Editing a minibinder against a CoxG family protein

The target is a CoxG family protein from Hyphomicrobiales.

Target sequence: MELYDEVAINASPKQVYAALNDLDVLKRCIPGCGGLQRLSDTELEAMVVLKIGPIKARFSGIVKLDQSGAPESFSLSGHGNGGMAGHVRGGAQVTLVADGVDRTILRYGARAEVGGKLAQLGNRLVQSTARTLSAKFFETFAVVAGGNAVQAIKR

Starting binder: GIAELWERLLDAIRNLAELVKDDEDFAEYLRELLEEADEDPEAAEEIFGIMGTLVDIAEEAGDEDIDEETQEVFREIKRIVREYKRENQ

A model of the two together, with the target as the first chain:
Amino acid sequence: MELYDEVAINASPKQVYAALNDLDVLKRCIPGCGGLQRLSDTELEAMVVLKIGPIKARFSGIVKLDQSGAPESFSLSGHGNGGMAGHVRGGAQVTLVADGVDRTILRYGARAEVGGKLAQLGNRLVQSTARTLSAKFFETFAVVAGGNAVQAIKR
Amino acid sequence: GIAELWERLLDAIRNLAELVKDDEDFAEYLRELLEEADEDPEAAEEIFGIMGTLVDIAEEAGDEDIDEETQEVFREIKRIVREYKRENQ
Repeated sequence: MELYDEVAINASPKQVYAALNDLDVLKRCIPGCGGLQRLSDTELEAMVVLKIGPIKARFSGIVKLDQSGAPESFSLSGHGNGGMAGHVRGGAQVTLVADGVDRTILRYGARAEVGGKLAQLGNRLVQSTARTLSAKFFETFAVVAGGNAVQAIKR
Repeated sequence: GIAELWERLLDAIRNLAELVKDDEDFAEYLRELLEEADEDPEAAEEIFGIMGTLVDIAEEAGDEDIDEETQEVFREIKRIVREYKRENQ
């Protein structure tokens, strides 16, 4: 599963990059975040409650950060375990493009692979869930990082 | 028989889709299963499998925040899937 999108943020690329690395910001932006702890400069431990229709499935795991492309790019990868629901593995790449002095276009690509019972539900549900979670994350992020939600609707 | 169980399963999926219509992604997923059922007469085994898996995940996750009508549809789906497995022994 892969998806790509972009969002406009009323903040400089430097400010946006700093917000992407701020755990308090990330906790506010991740839908269903039950916990997020820094283990090292490059590793986070996360617990997230994933909503699958009316069902709430708990996932926990490790996220590794790659900040080597600062301040223009940022990526992450990770895996999570949800017990009987199964496991997920994935990552995201983010690119920041200045759009004036105090505005940034954030472009992202995300991928996910699922196994166990989640995989048996089919790829369509994984794709739609990932798209919805990504959109919700970056919608919230644009508000938190920029103060006003100014977003390009890509259709 | 299996034909009766199939019709009951499809009715349960339709009911679930209506009950969860505010969750657009999940409701659409259920409707796509119904479209597959209508278009492919051999889809039954796959759809029984998917709905059984969904019920299994729901049981492990718990249902404390799920409304009673939705819980009842999950219970009906569970009954249908169990009967299907017995008749396919």

All structures and binding outcomes here are computed, not measured.

1. With I57->P, A58->E, E60->V and F74->Y, the binder is predicted to fall far short of the starting design. The mutant has no reliable pose. In helix 3, I57 originally rests against target A85, K117 and L121, and A58 against target I55. Proline may distort that helix, and glutamate puts charge beside a hydrophobic side chain, but the four edits cannot be separated.

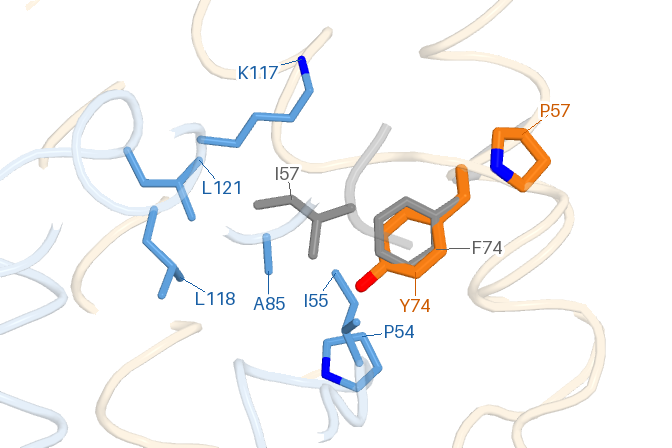
I57->P and F74->Y, laid onto the earlier pose near target P54, I55, K117 and L121, with old side chains gray, new ones orange and target residues blue. These views use one predicted model apiece and draw its polar contacts as dashes; the description keeps to bonds found in a majority of the models.

2. The predicted effect of D25->E, L54->V and A61->L on binding is negative. In helix 2, E25 keeps the hydrogen bond to target T132 but leaves S128. The shorter V54 holds target L121 but loses I55. L61 gains a backbone hydrogen bond to target K56 and packing against A85, apparently too little compensation.

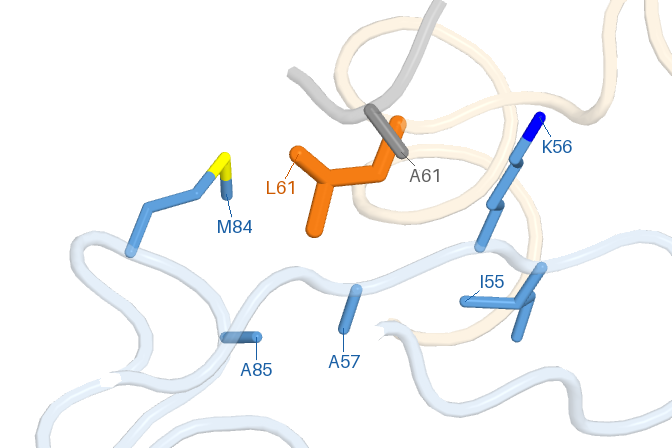
A61->L beside target I55, K56 and A85.

3. The computed affinity of the D25->N mutant comes out about even with the working design, still the starting sequence. The neutral amide stays against target S128 without the hydrogen bond to T132, and binder D23 loses its salt bridge to target K51. Neither link seems essential, and the edit is not kept.

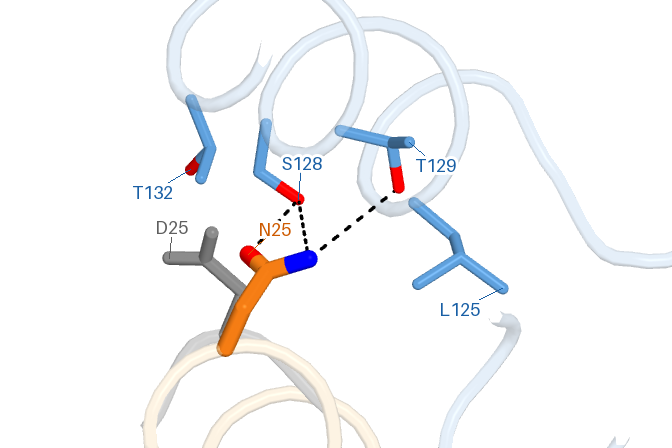
D25->N beside target S128 and T132.

4. The E60->N mutant is expected to grip the target about as tightly as the working design. This helix 3 position still touches target M84 but gives up the hydrogen bond to its backbone, while binder I57 picks up target L118. The charge looks dispensable, though E60 stays for now.

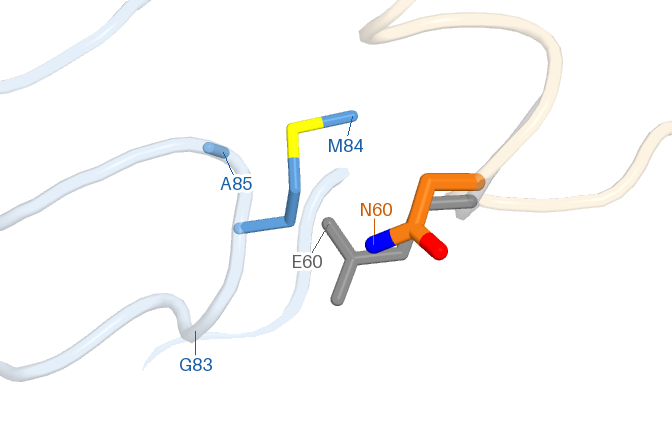
E60->N beside target G83, M84 and A85.

5. Given Y29->W, E32->A and E60->D, the binder is predicted to outperform the working design, and all three edits carry forward. In helix 2, W29 preserves tyrosine's hydrogen bond to the backbone of target L121 and its packing against L121 and L125. A32 surrenders a salt bridge to target R124, and D60 the hydrogen bond to target M84. The broader ring may cover the leucines better, but the contacts show no obvious gain.

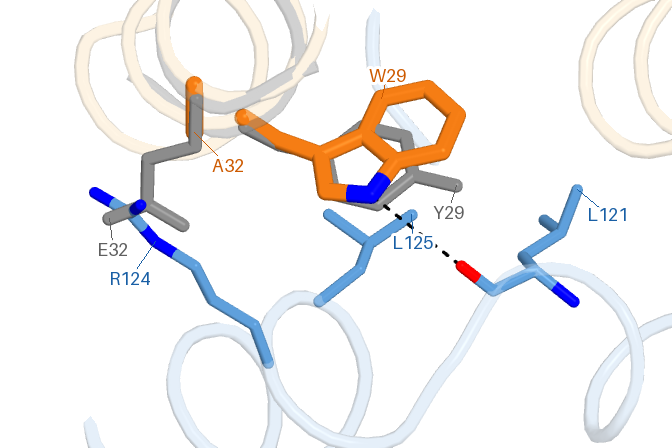
Y29->W and E32->A beside target L121, R124 and L125.

6. The modelled effect of V20->A, D23->E and F26->L is strongly negative, and no dependable pose emerges. In the working design, F26 in helix 2 spans target I52, G53, P54 and L125, while V20 in helix 1 also meets P54. Shrinking both could leave this target loop poorly supported.

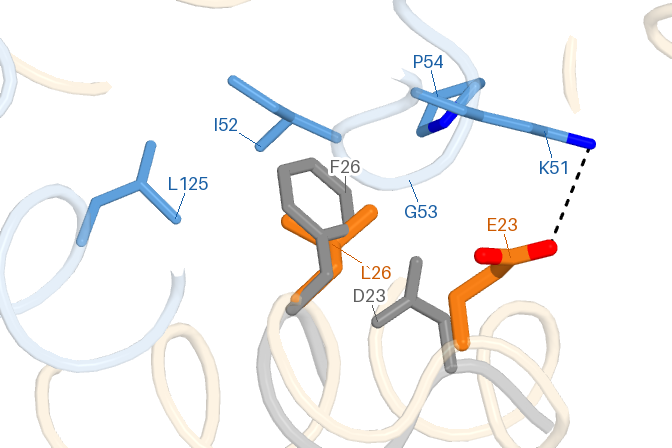
F26->L and D23->E near target I52, G53, P54 and L125.

7. For A32->Y, I50->W, I57->L and F74->H, predicted affinity comes out far behind the working design. Y32 reaches target R124, W50 hydrogen bonds to the backbone of target Q120, and L57 adds target I55. In helix 4, however, the more polar H74 loses target I55 and only grazes P54. Extra contacts may be a poor trade for that hydrophobic cover.

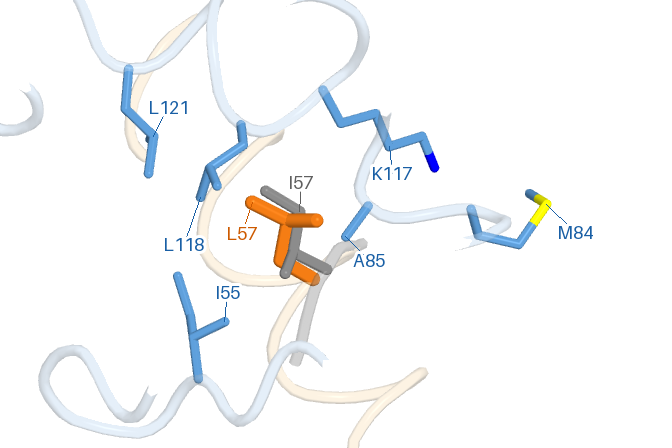
I57->L among target I55, A85, K117, L118 and L121.

8. The F74->Y mutant is predicted to hold the target far less tightly. Both rings lie against target P54 and I55, so the contacts do not explain the drop. Perhaps the added hydroxyl is costly to bury in this nonpolar spot. This edit alone might account for much of mutant 1's loss.

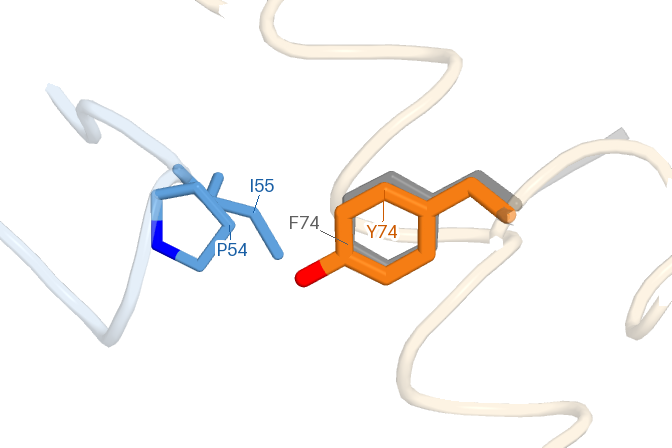
F74->Y against target P54 and I55.

9. With A32->E, L54->F and A58->I, the binder is expected to trail the working design by a wide margin. E32 restores the salt bridge to target R124, and both enlarged helix 3 residues reach target P54. Yet binder V20 loses P54, and F26 loses target I52 and L125. The added bulk may push the target loop out of its seat.

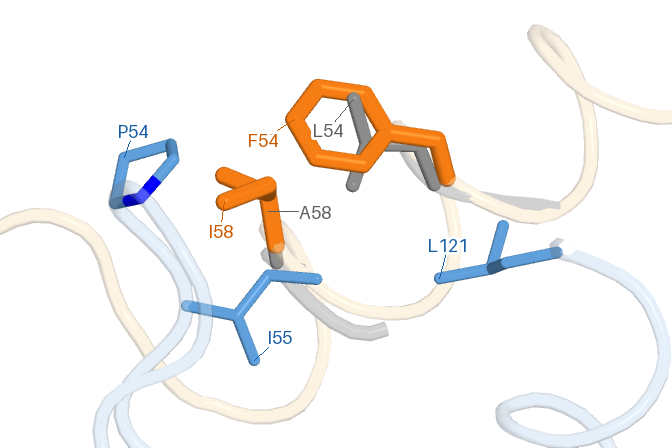
L54->F and A58->I beside target P54, I55 and L121.

10. The computed effect of F26->L, E28->N and F74->L is sharply negative, leaving the pose uncertain. E28 only skims target R124 to begin with. The likelier cause is replacing both aromatic rings around target P54 with smaller, branched side chains.

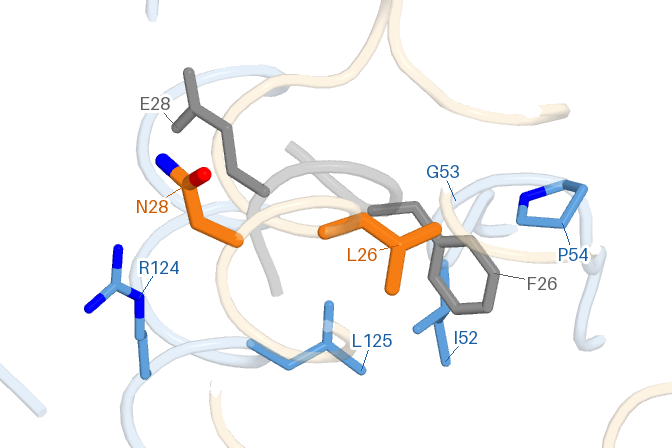
F26->L and E28->N near target I52, P54 and R124.

11. The predicted affinity of the T53->A mutant comes out ahead, making it the working design. This helix 3 position loses its hydrogen bond to target Q120 and its contact with L121, but still meets K117 and Q120. Binder I50 now touches target L121, and D60 hydrogen bonds to the backbone of target M84. A smaller side chain may let the helix settle more comfortably.

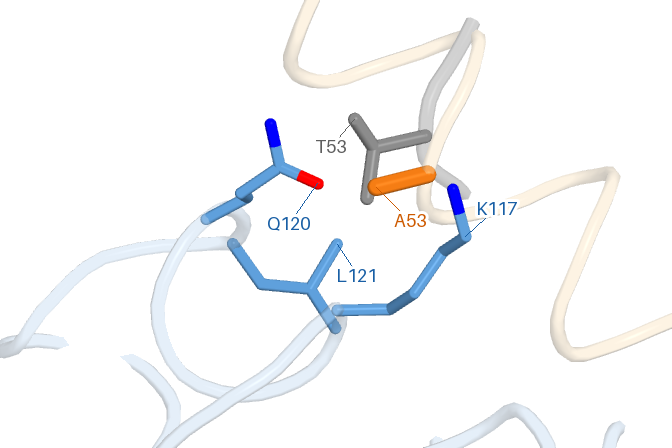
T53->A beside target K117, Q120 and L121.

12. The mutant carrying V20->S, D25->N, I50->M and I66->M is modelled to grip more tightly, so all four edits are kept. Where D25 had become marginal, N25 hydrogen bonds to target T132 and the backbone of S128. M66, in a loop, stays on target P54, while S20 and M50 make only faint contact. Binder D23 gains a hydrogen bond to the backbone of target G53. Since D25->N was neutral in mutant 3, any benefit from it probably depends on the other changes.

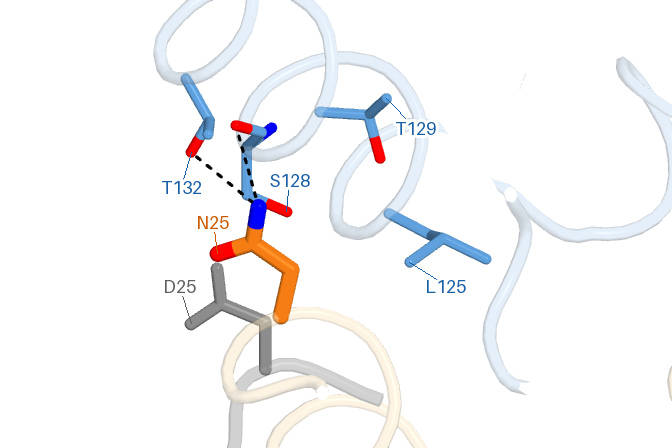
D25->N beside target L125, S128 and T132.

13. With F26->M, the binder is predicted to underperform the working design. Methionine keeps target I52 and G53 but loses P54. A flexible chain seems a poor substitute for a flat ring against proline.

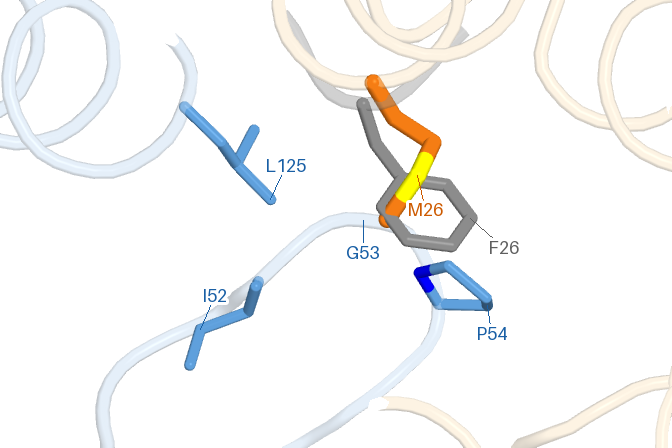
F26->M beside target I52, G53 and P54.

14. The expected effect of F26->A is negative. Alanine touches target G53 and P54 but not I52. Binder L16, W29 and L54 move in on P54, while D23 loses target G53 and A58 loses target I55. Together with mutant 13, this suggests that phenylalanine's value lies in spanning all three target residues.

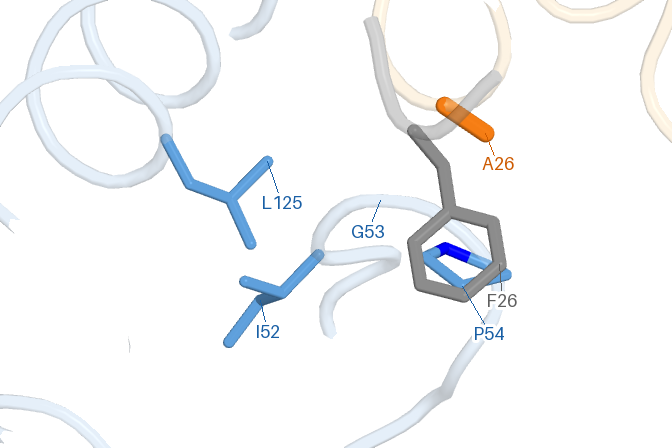
F26->A beside target I52, G53 and P54.

15. For N25->Q, A53->P, I57->V and D65->N, computed affinity comes out well behind. Q25 leaves target S128, the shorter V57 loses target L118 and L121, and N65 cannot form the salt bridge to target K56. P53 keeps alanine's contacts but may strain helix 3. Any of these could contribute.

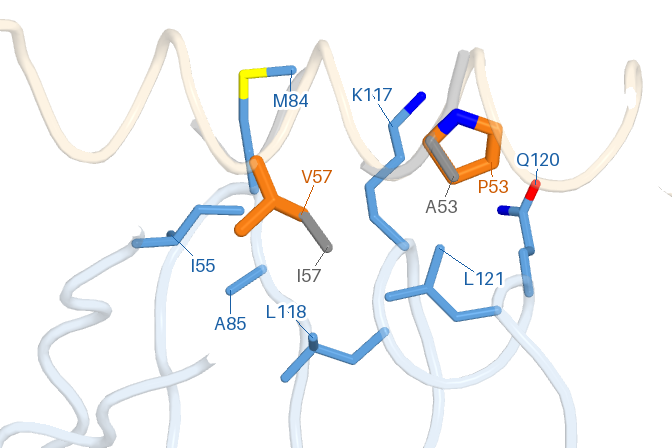
I57->V and A53->P near target K117, L118, Q120 and L121.

16. The mutant with D23->R, D60->E and A61->G is predicted to grip much less tightly. E60 matches aspartate's contacts with target M84, but R23 abandons target G53 and finds no stable partner. Arginine may be unwelcome near target K51, and glycine may loosen helix 3.

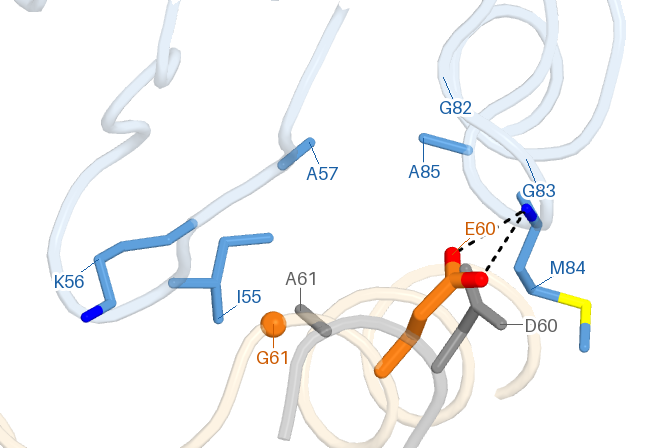
D60->E and A61->G near target K56 and M84.

17. Given D56->Y, I57->H and D65->M, the binder is predicted to lag far behind the working design. The salt bridges from D56 to target K117 and from D65 to target K56 both disappear. H57 hydrogen bonds to the backbone of target K117 and L118 but loses L121, placing a polar ring in a site that seems to prefer hydrocarbon.

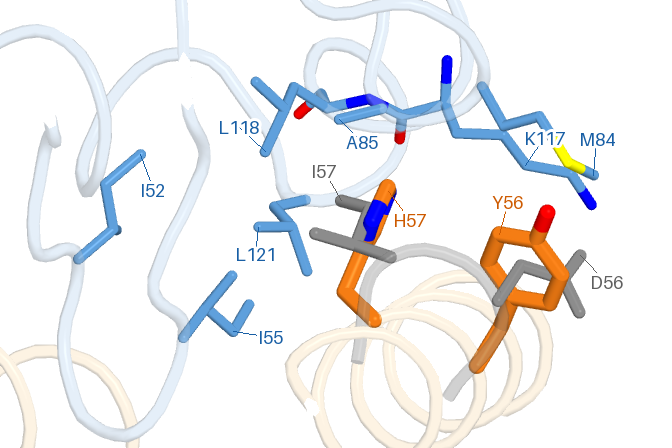
I57->H and D56->Y near target M84, K117, L118 and L121.

18. The modelled effect of A58->Q, D65->F and M66->R is negative. Q58 still meets target I55. F65 trades the salt bridge to target K56 for packing against P54 and I55, while R66 lets go of P54. The new aromatic contact apparently does not cover those losses.

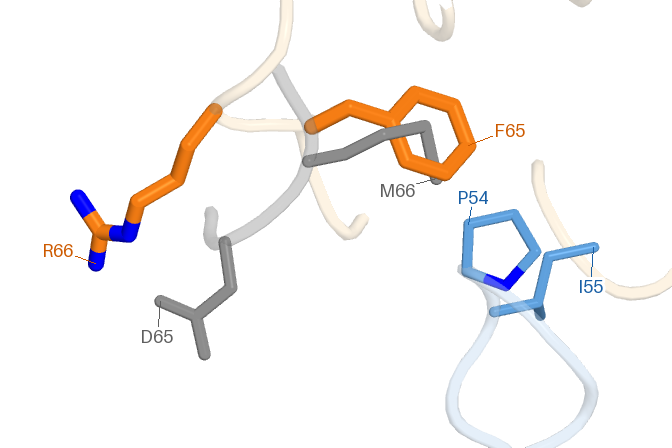
D65->F and M66->R near target P54 and I55, with the old binder laid onto the new pose.

The best design overall is mutant 12, which has a confidently modelled interface and is predicted to bind far better than the start. It carries V20->S, D25->N, Y29->W, E32->A, I50->M, T53->A, E60->D and I66->M.

Final binder: GIAELWERLLDAIRNLAELSKDDENFAEWLRALLEEADEDPEAAEEIFGMMGALVDIAEDAGDEDMDEETQEVFREIKRIVREYKRENQ

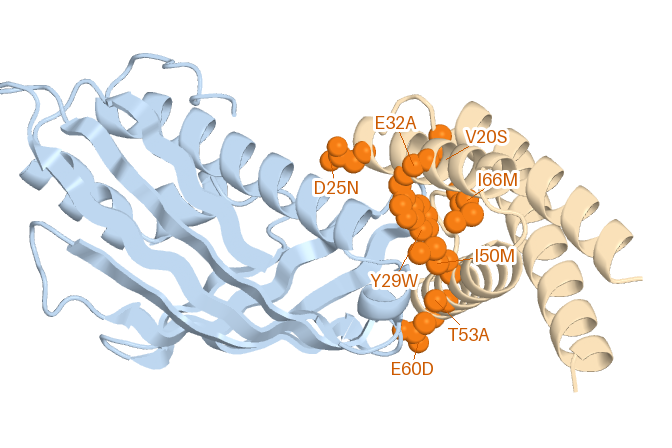
The final complex, with the target pale blue, the binder pale orange and side chains that differ from the start as orange spheres.

The predictions favor a snug hydrophobic cradle for the target's I52 to I55 stretch. Phenylalanine at binder positions 26 and 74 has the firmest support, since single edits at either lower predicted binding. L54, a small A58, M66 and T70 complete the cradle. Against the target's helical surface from K117 to L125, the favored binder offers an aromatic W29, a hydrophobic I57 and, as a single edit supports, a small A53.

Around the edge, the predictions favor short polar side chains: D23 at target G53, N25 at target S128 and T132, D60 at target M84, and the acids D56 and D65 opposite target K117 and K56. The salt bridge to target R124 appears expendable. They disfavor shrinking F26 or adding a hydroxyl to F74. On the weaker evidence of combined edits, they also argue against proline in helix 3, extra bulk at 54 and 58, a polar residue at 57, and removing the acids that face the target's lysines.